# Designing a minibinder against a Catenibacterium DUF739 protein

A phenylalanine in a loop near the target's C terminus marks this binding site, alongside leucine, valine and proline side chains from nearby helices. The target is a DUF739 family protein from Catenibacterium sp., possibly a single domain of it, and the binder has 82 residues. All structures and binding outcomes here are computed, not measured.

Target sequence: MNEEISFDYSSLRGKIIEQFGTIKNFSEKWGHSYNTVSRKLNNKVSFSLQDIKETSKLLNIEPDEVPKYFFNLKVYKNKL

Starting binder: MSEEELDEFDEFLLEVLVRIVRQLVESLWAKKRAENGEGDLDEDDKERIEEILRKALDFDAEEGREEFERIYRAVVEEERRR

Structure prediction before any mutation:
């Protein structure tokens, strides 16, 4: 059941590139390794609530925009 | 009072949870109406939404459950007025 929920981070990636130029630059400003950030963006590790708070401050994302960037559901595995 | 909310959840994170719950409620309700023509969310639907939040946000279910219950009820009430 590890792929029941996944998110489309295309908008978030675009926002990062727009403001920081590369994912690597963003990861350095956030204080995490590029590998860690890349895994989060590829649905290998989830963003925690603290992660979302910290990254939203770096990217100037308002609370009402958070779902657009972090909770754009890509795939439901649960076919009801 | 917003400062009381900060003892358990950050004000930013509380607003985020409200937006996410609203999105999930609207999506599930629309799917239910499309499949059945009409219908309200039930307890199984509420548990499904809570499970998605737990998996997506990795938060403590005990503290998060109280906030989820309040937010879910408020969102469902708001949607019924539309």
């Amino acid at each position: 059941m590890n792929e029941e929920i996944s998110f489309d981070y295309s908008s978030l990636r675009g926002k990062i590139i727009e403001q920081f130029g590369t994912i690597k630059n963003f990861s350095e400003k956030w204080g995490h390794s590029y590998n860690t950030v890349s895994r989060k963006l590829n649905n290998k590790v989830s963003f925690s609530l603290q992660d979302i708070k910290e990254t939203s401050k770096l990217l100037n994302i308002e609370p009402d925009e958070v779902p657009k960037y972090f909770f754009n559901l890509k795939v439901y595995k649960n076919k009801l | 009072m917003s400062e009381e909310e900060l003892d358990e959840f950050d004000e930013f994170l509380l607003e985020v949870l409200v937006r996410i719950v609203r999105q999930l409620v609207e999506s599930l309700w629309a799917k239910k109406r499309a499949e059945n023509g009409e219908g309200d969310l039930d307890e199984d639907d509420k548990e499904r939404i809570e499970e998605i939040l737990r998996k997506a946000l990795d938060f403590d279910a005990e503290e998060g459950r109280e906030e989820f219950e309040r937010i879910y009820r408020a969102v469902v009430e708001e949607e019924r007025r539309r």

That phenylalanine is the target's Phe71, which initially meets the binder's Ile20, Ala56 and Leu57. The binder's second helix runs across the target's Leu49, Lys53, Pro63 and Val66, while its third reaches the target's Ile5 and Phe7. Each candidate edits the current lead, initially the starting binder, and is compared with it.

## Around the target's Leu49

The first candidate changes leucine 57 to alanine in the third helix, and predicted affinity is about the same. Leucine packs against the target's Leu49 and Phe71. Alanine gives up Phe71 but keeps Leu49 and forms a backbone hydrogen bond with it, so loss and gain may cancel. The edit is not kept.

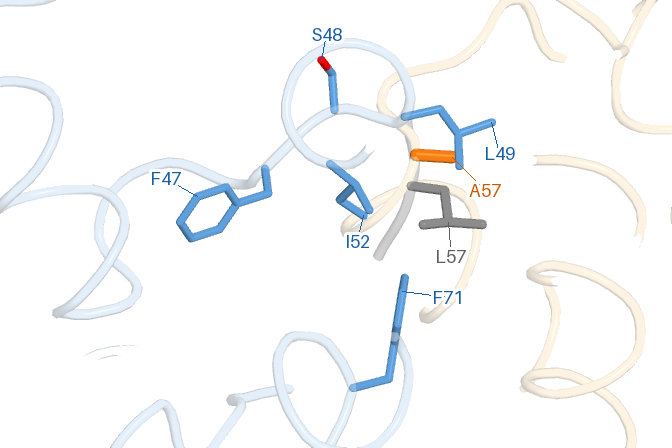
Leucine 57 to alanine near the target's Leu49 and Phe71, with the old side chain gray, the new one orange and target residues blue. Here and below, any dashes link polar atoms that lie close in one sampled model; some don't hold up in repeat predictions, and the text doesn't count them.

Changing phenylalanine 59 to valine, in the loop after that helix, decreases predicted affinity. The ring only grazes the target's Leu49, and the valine version cannot be placed on the target with confidence. So light a contact does not explain the result, and the phenylalanine stays.

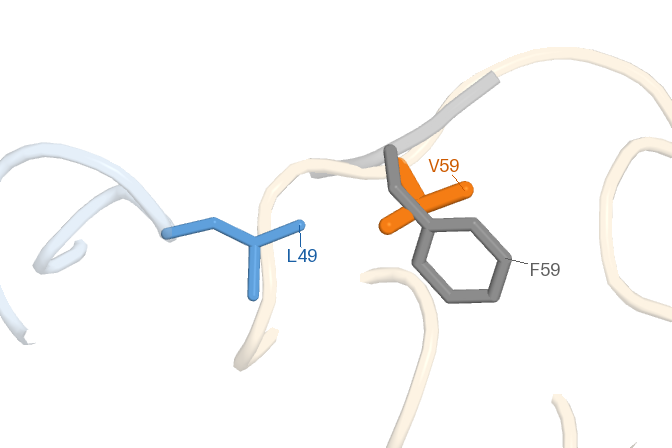
Phenylalanine 59 to valine beside the target's Leu49.

## The second helix and the target's Pro63

Two second-helix edits, phenylalanine 12 to histidine and lysine 31 to leucine, leave the score about level. Phenylalanine covers the target's Lys53, Ser56 and Pro63, whereas the smaller, more polar histidine retains only Pro63. Position 31 trades a faint touch on the target's Leu80 for packing on its Val75. The binder also shifts, making and breaking contacts elsewhere, so neither edit can be judged alone. Both are dropped.

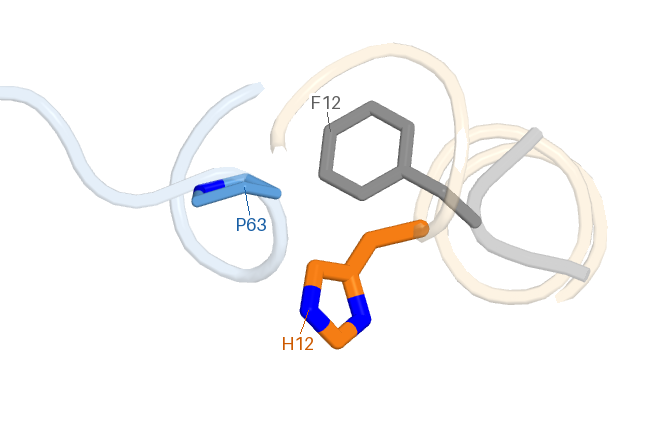
Phenylalanine 12 to histidine near the target's Pro63, with the old binder overlaid on the new pose.

## The third helix and the target's N-terminal loop

With alanine 56 to glycine, predicted affinity holds steady. The alanine methyl rests on the target's Phe7 and Phe71, which glycine merely brushes. The binder's Glu51 gains the target's Ile5, and the binder's Ile52 gains Phe7 while losing Tyr76. Packing seems to be redistributed, and the current lead stands.

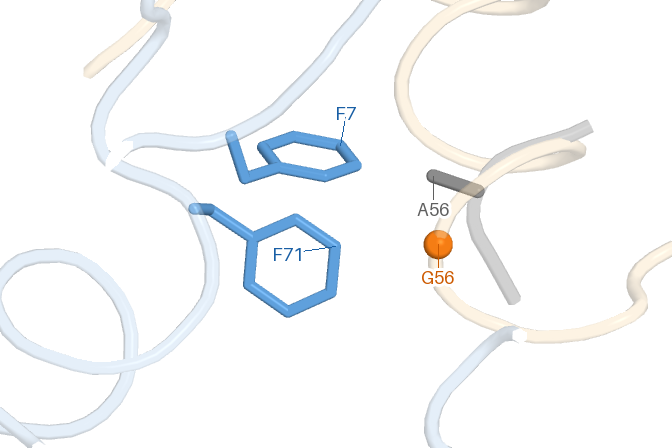
Alanine 56 to glycine beside the target's Phe7 and Phe71.

Arginine 48 to lysine also scores much like the current lead and is not adopted. Neither side chain holds a steady target contact, and the positive charge is preserved. The binder's Lys55 loses its packing on the target's Ile5 at no evident cost.

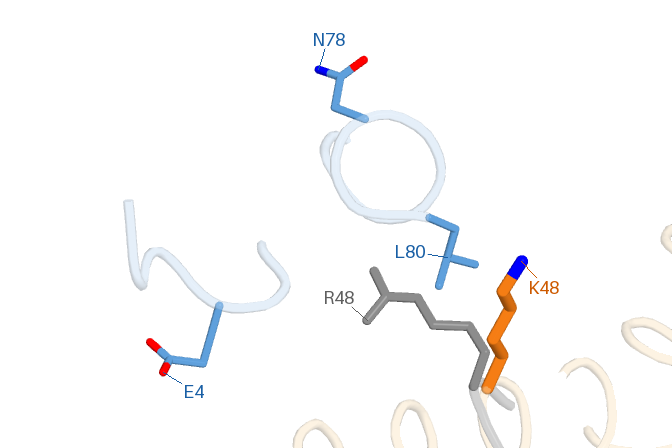
Arginine 48 to lysine, with the target's Glu4, Asn78 and Leu80.

The candidate pairing glutamate 15 to tryptophan with isoleucine 52 to valine is inferior by the score. In the current lead, Glu15 lies against the target's Pro63, and Ile52 against its Ile5 and Tyr76. The edited binder has no reliable pose. Added bulk on the second helix or shorter reach from the third could be responsible, and both edits are discarded.

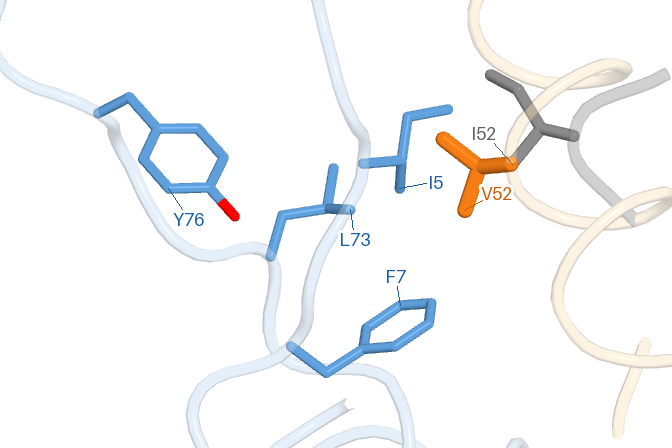
Isoleucine 52 to valine among the target's Ile5, Phe7, Leu73 and Tyr76.

## The edge near the target's Gln50

Predicted affinity increases with leucine 13 to glutamine in the second helix. Leucine packs on the target's Leu49, while glutamine lightly touches Leu49, Gln50 and Lys53. The binder's Phe12 also gains the target's Ile52. An amide plausibly suits this partly polar edge better than a hydrocarbon does. This candidate becomes the current lead.

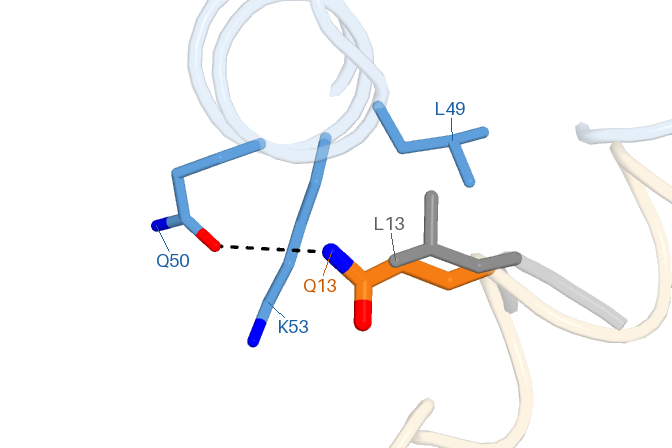
Leucine 13 to glutamine near the target's Leu49, Gln50 and Lys53.

## Around the target's Phe71

Combining glutamine 23 to histidine with alanine 56 to glycine gives a candidate superior by the score. On the second helix, glutamine only skims the target's Pro67 and Phe71, but histidine packs on Pro67 and hydrogen-bonds to the Phe71 backbone. Glycine again loosens contact with the target's Phe7 and Phe71, while the binder's Ile52 gains Phe7 and Leu73. Glycine alone was neutral earlier, which hints at histidine, but that comparison lacked Gln13 and cannot settle the credit. Both edits carry forward.

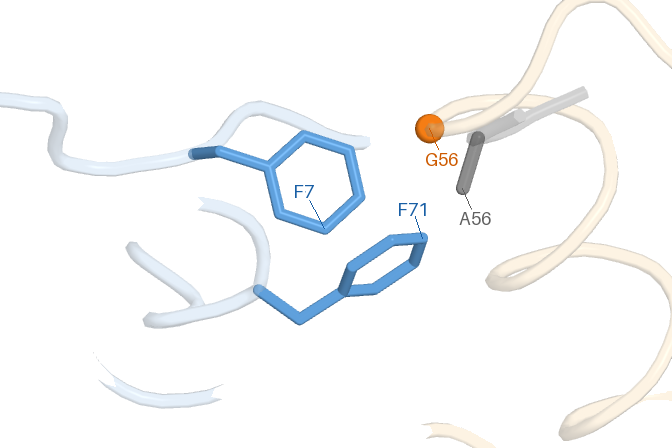
Alanine 56 to glycine, with the target's Phe7 and Phe71.

Leucine 24 to lysine, also in the second helix, sharply decreases predicted affinity. Leucine packs on the target's Phe71, whereas lysine meets its Leu80 instead. The binder's His23 loses its hydrogen bond, its Leu53 leaves Phe71, and its Ile52 leaves the target's Ile5. A charge probably fits poorly in this nonpolar cluster and unsettles its neighbours. Leucine stays.

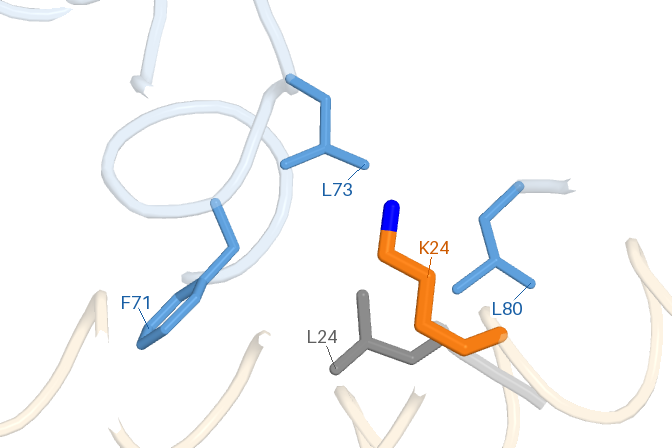
Leucine 24 to lysine near the target's Phe71, Leu73 and Leu80.

Leucine 57 to alanine is tried on the current lead, and predicted affinity increases. Alanine now retains both of leucine's partners, the target's Leu49 and Phe71, and adds backbone hydrogen bonds to its Phe47 and Leu49. The binder's Leu24 and Leu53 lose contact with Phe71. A small side chain may let the two backbones approach. The same edit was neutral in the starting binder, so its value apparently depends on the intervening changes. Alanine is kept.

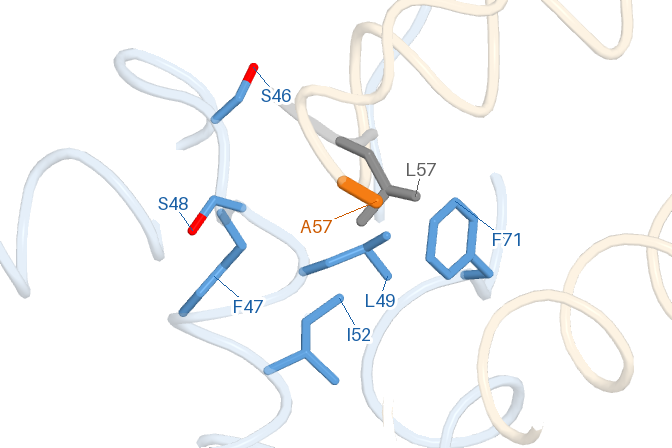
Leucine 57 to alanine beside the target's Phe47, Ser48, Leu49 and Phe71.

Glutamate 15 to lysine, together with alanine 57 to leucine, proves inferior by the score. Position 15 still touches the target's Pro63. Leucine keeps the packing on the target's Leu49 and Phe71 but forfeits both backbone hydrogen bonds, and a new salt bridge from the binder's Arg19 to the target's Asp64 does not rescue the candidate. Undoing the preceding gain is the likely cause, though lysine may contribute. Neither edit is retained.

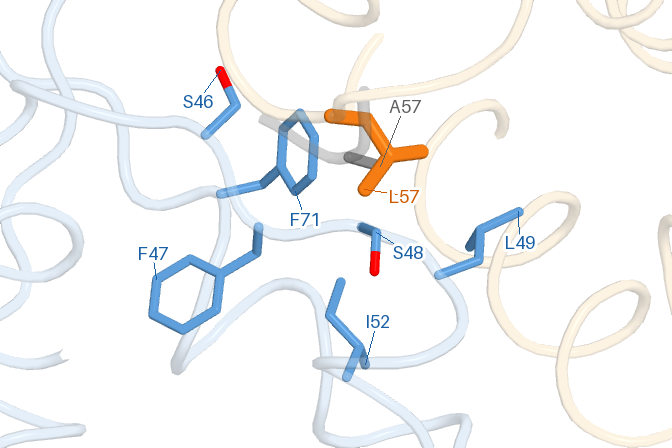
Alanine 57 to leucine beside the target's Phe47, Ser48, Leu49 and Phe71.

## From the target's Leu49 to Pro63

Phenylalanine 9 to leucine with valine 16 to isoleucine increases predicted affinity. Position 9, in the loop before the second helix, packs on the target's Leu49 either way. Valine 16 reaches the target's Pro63 and Val66, and isoleucine adds its Leu49 and Ile52. The binder's Phe12 also gains the target's Ser56 and Lys57. Fuller filling of a hydrophobic patch is a reasonable explanation, although the edits are not tested separately. Both enter the current lead.

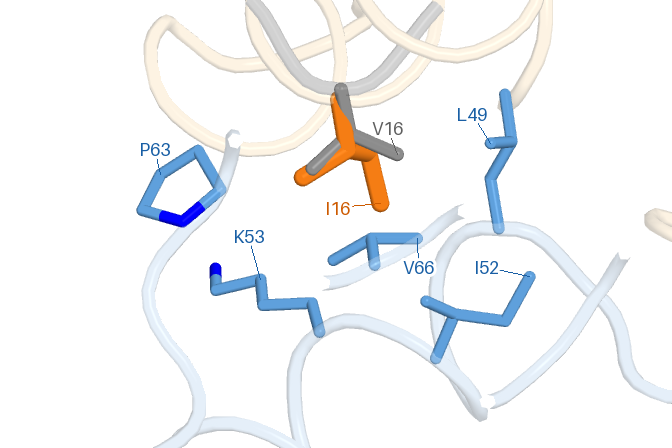
Valine 16 to isoleucine among the target's Leu49, Ile52, Lys53, Pro63 and Val66.

The score hardly moves for glutamate 15 to arginine. Both residues rest on the target's Pro63, suggesting that the carbon stem matters more there than the charge. The binder's Arg19 gains a salt bridge to the target's Asp64, and its Ile16 exchanges the target's Leu49 for Lys53. Glutamate remains.

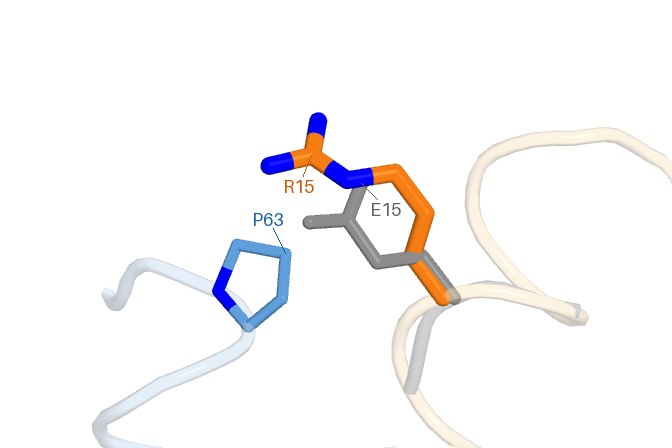
Glutamate 15 to arginine next to the target's Pro63.

## The flanks near the target's Ile5 and Pro67

Glutamate 15 to arginine plus glutamate 51 to arginine leaves predicted affinity essentially unchanged. Position 15 again keeps the target's Pro63, while position 51 in the third helix goes from packing on the target's Ile5 to grazing it. Both positions appear to tolerate charge reversal, and neither edit is kept.

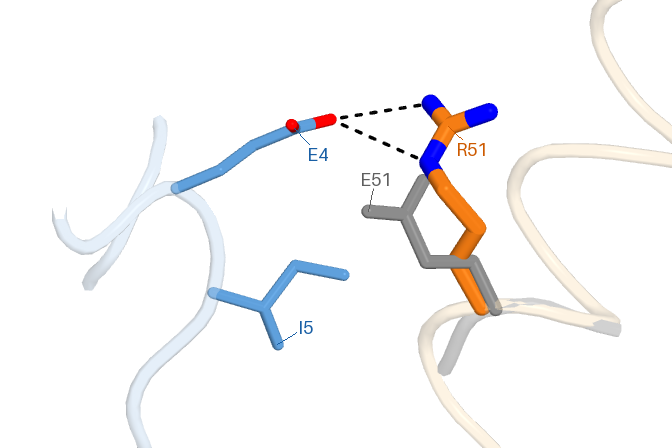
Glutamate 51 to arginine near the target's Glu4 and Ile5.

Predicted affinity decreases when histidine 23 to leucine accompanies leucine 28 to phenylalanine. Histidine's packing on the target's Pro67 fades to light touches on Pro67 and Phe71, and position 28 moves from the target's Leu80 to Tyr76. The backbone hydrogen bond to the target's Leu49 passes from the binder's Ala57 to Asp58, and the binder's Ile20 loses the target's Val66. Either second-helix edit could be disturbing the fit, and both are dropped.

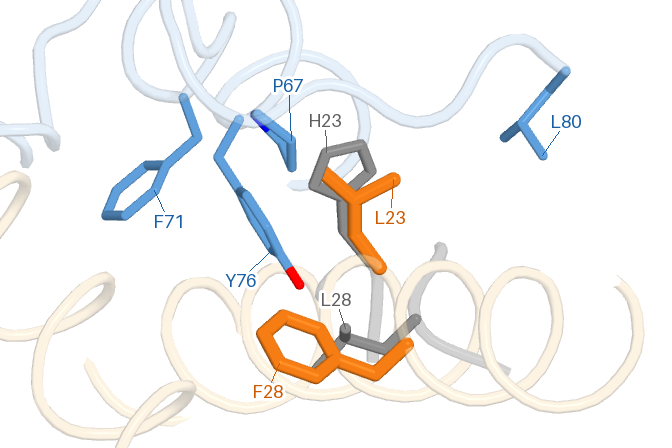
Histidine 23 to leucine and leucine 28 to phenylalanine, with the target's Pro67, Phe71, Tyr76 and Leu80.

## The fourth helix

Glutamate 63 to alanine makes no clear difference to predicted affinity. Neither residue steadily contacts the target, which fits a position outside the interface. The current lead is unchanged.

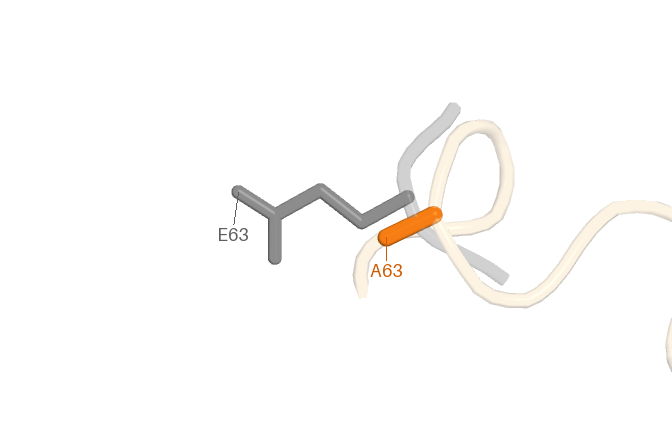
Glutamate 63 to alanine, with no target residue close enough to draw.

## Beside the target's Lys53 and Lys57

Phenylalanine 12 to tyrosine comes out about even by the score. The ring keeps the target's Lys53, Lys57 and Pro63 but loses Ser56. The added hydroxyl brings no apparent benefit, so phenylalanine stays.

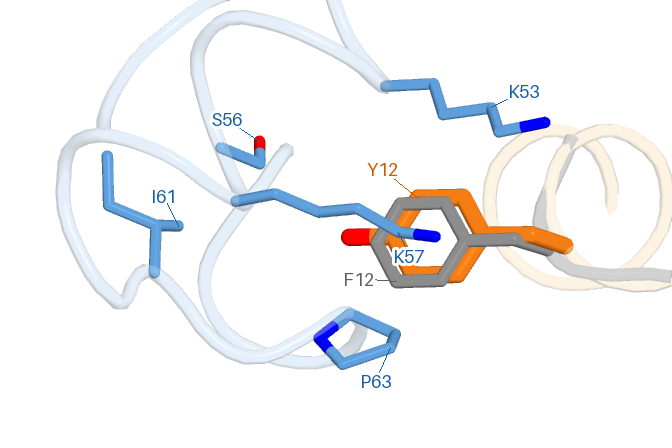
Phenylalanine 12 to tyrosine among the target's Lys53, Ser56, Lys57, Ile61 and Pro63.

## What this target asks of a binder

The best design carries Leu9, Gln13, Ile16, His23, Gly56 and Ala57. Its predicted affinity is far higher than the starting binder's, and its interface is modelled with confidence.

Final binder: MSEEELDELDEFQLEILVRIVRHLVESLWAKKRAENGEGDLDEDDKERIEEILRKGADFDAEEGREEFERIYRAVVEEERRR

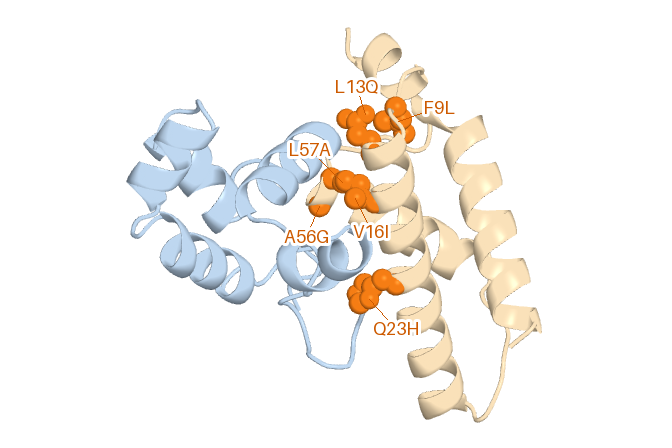
The final complex, with the target pale blue, the binder pale orange and side chains that differ from the start as orange spheres.

The predictions favor a nonpolar centre. The binder's Ile16 and Ile20 cover the target's Leu49, Ile52, Pro63, Val66 and Phe71, and the binder's Ile52 spans the target's Ile5, Phe7, Phe71, Leu73 and Leu80. Phenylalanine or tyrosine serves at binder position 12, and His23 packs on the target's Pro67.

They also favor polar partners at the edge, where the binder's Gln13 hydrogen-bonds to the target's Gln50 and its Asp10 forms a salt bridge with the target's Lys53. Small residues suit the end of the third helix: with Gly56 and Ala57 in place, the binder's Ala57 and Asp58 make backbone hydrogen bonds to the target's Leu49 and Phe47.

Binder positions 15, 48, 51 and 63 accept some variation. The predictions argue most strongly against lysine at 24, and also against valine at 59 or a return to leucine at 57 in this setting. Tryptophan 15 with valine 52, and leucine 23 with phenylalanine 28, are disfavored as pairs, with the individual causes unresolved.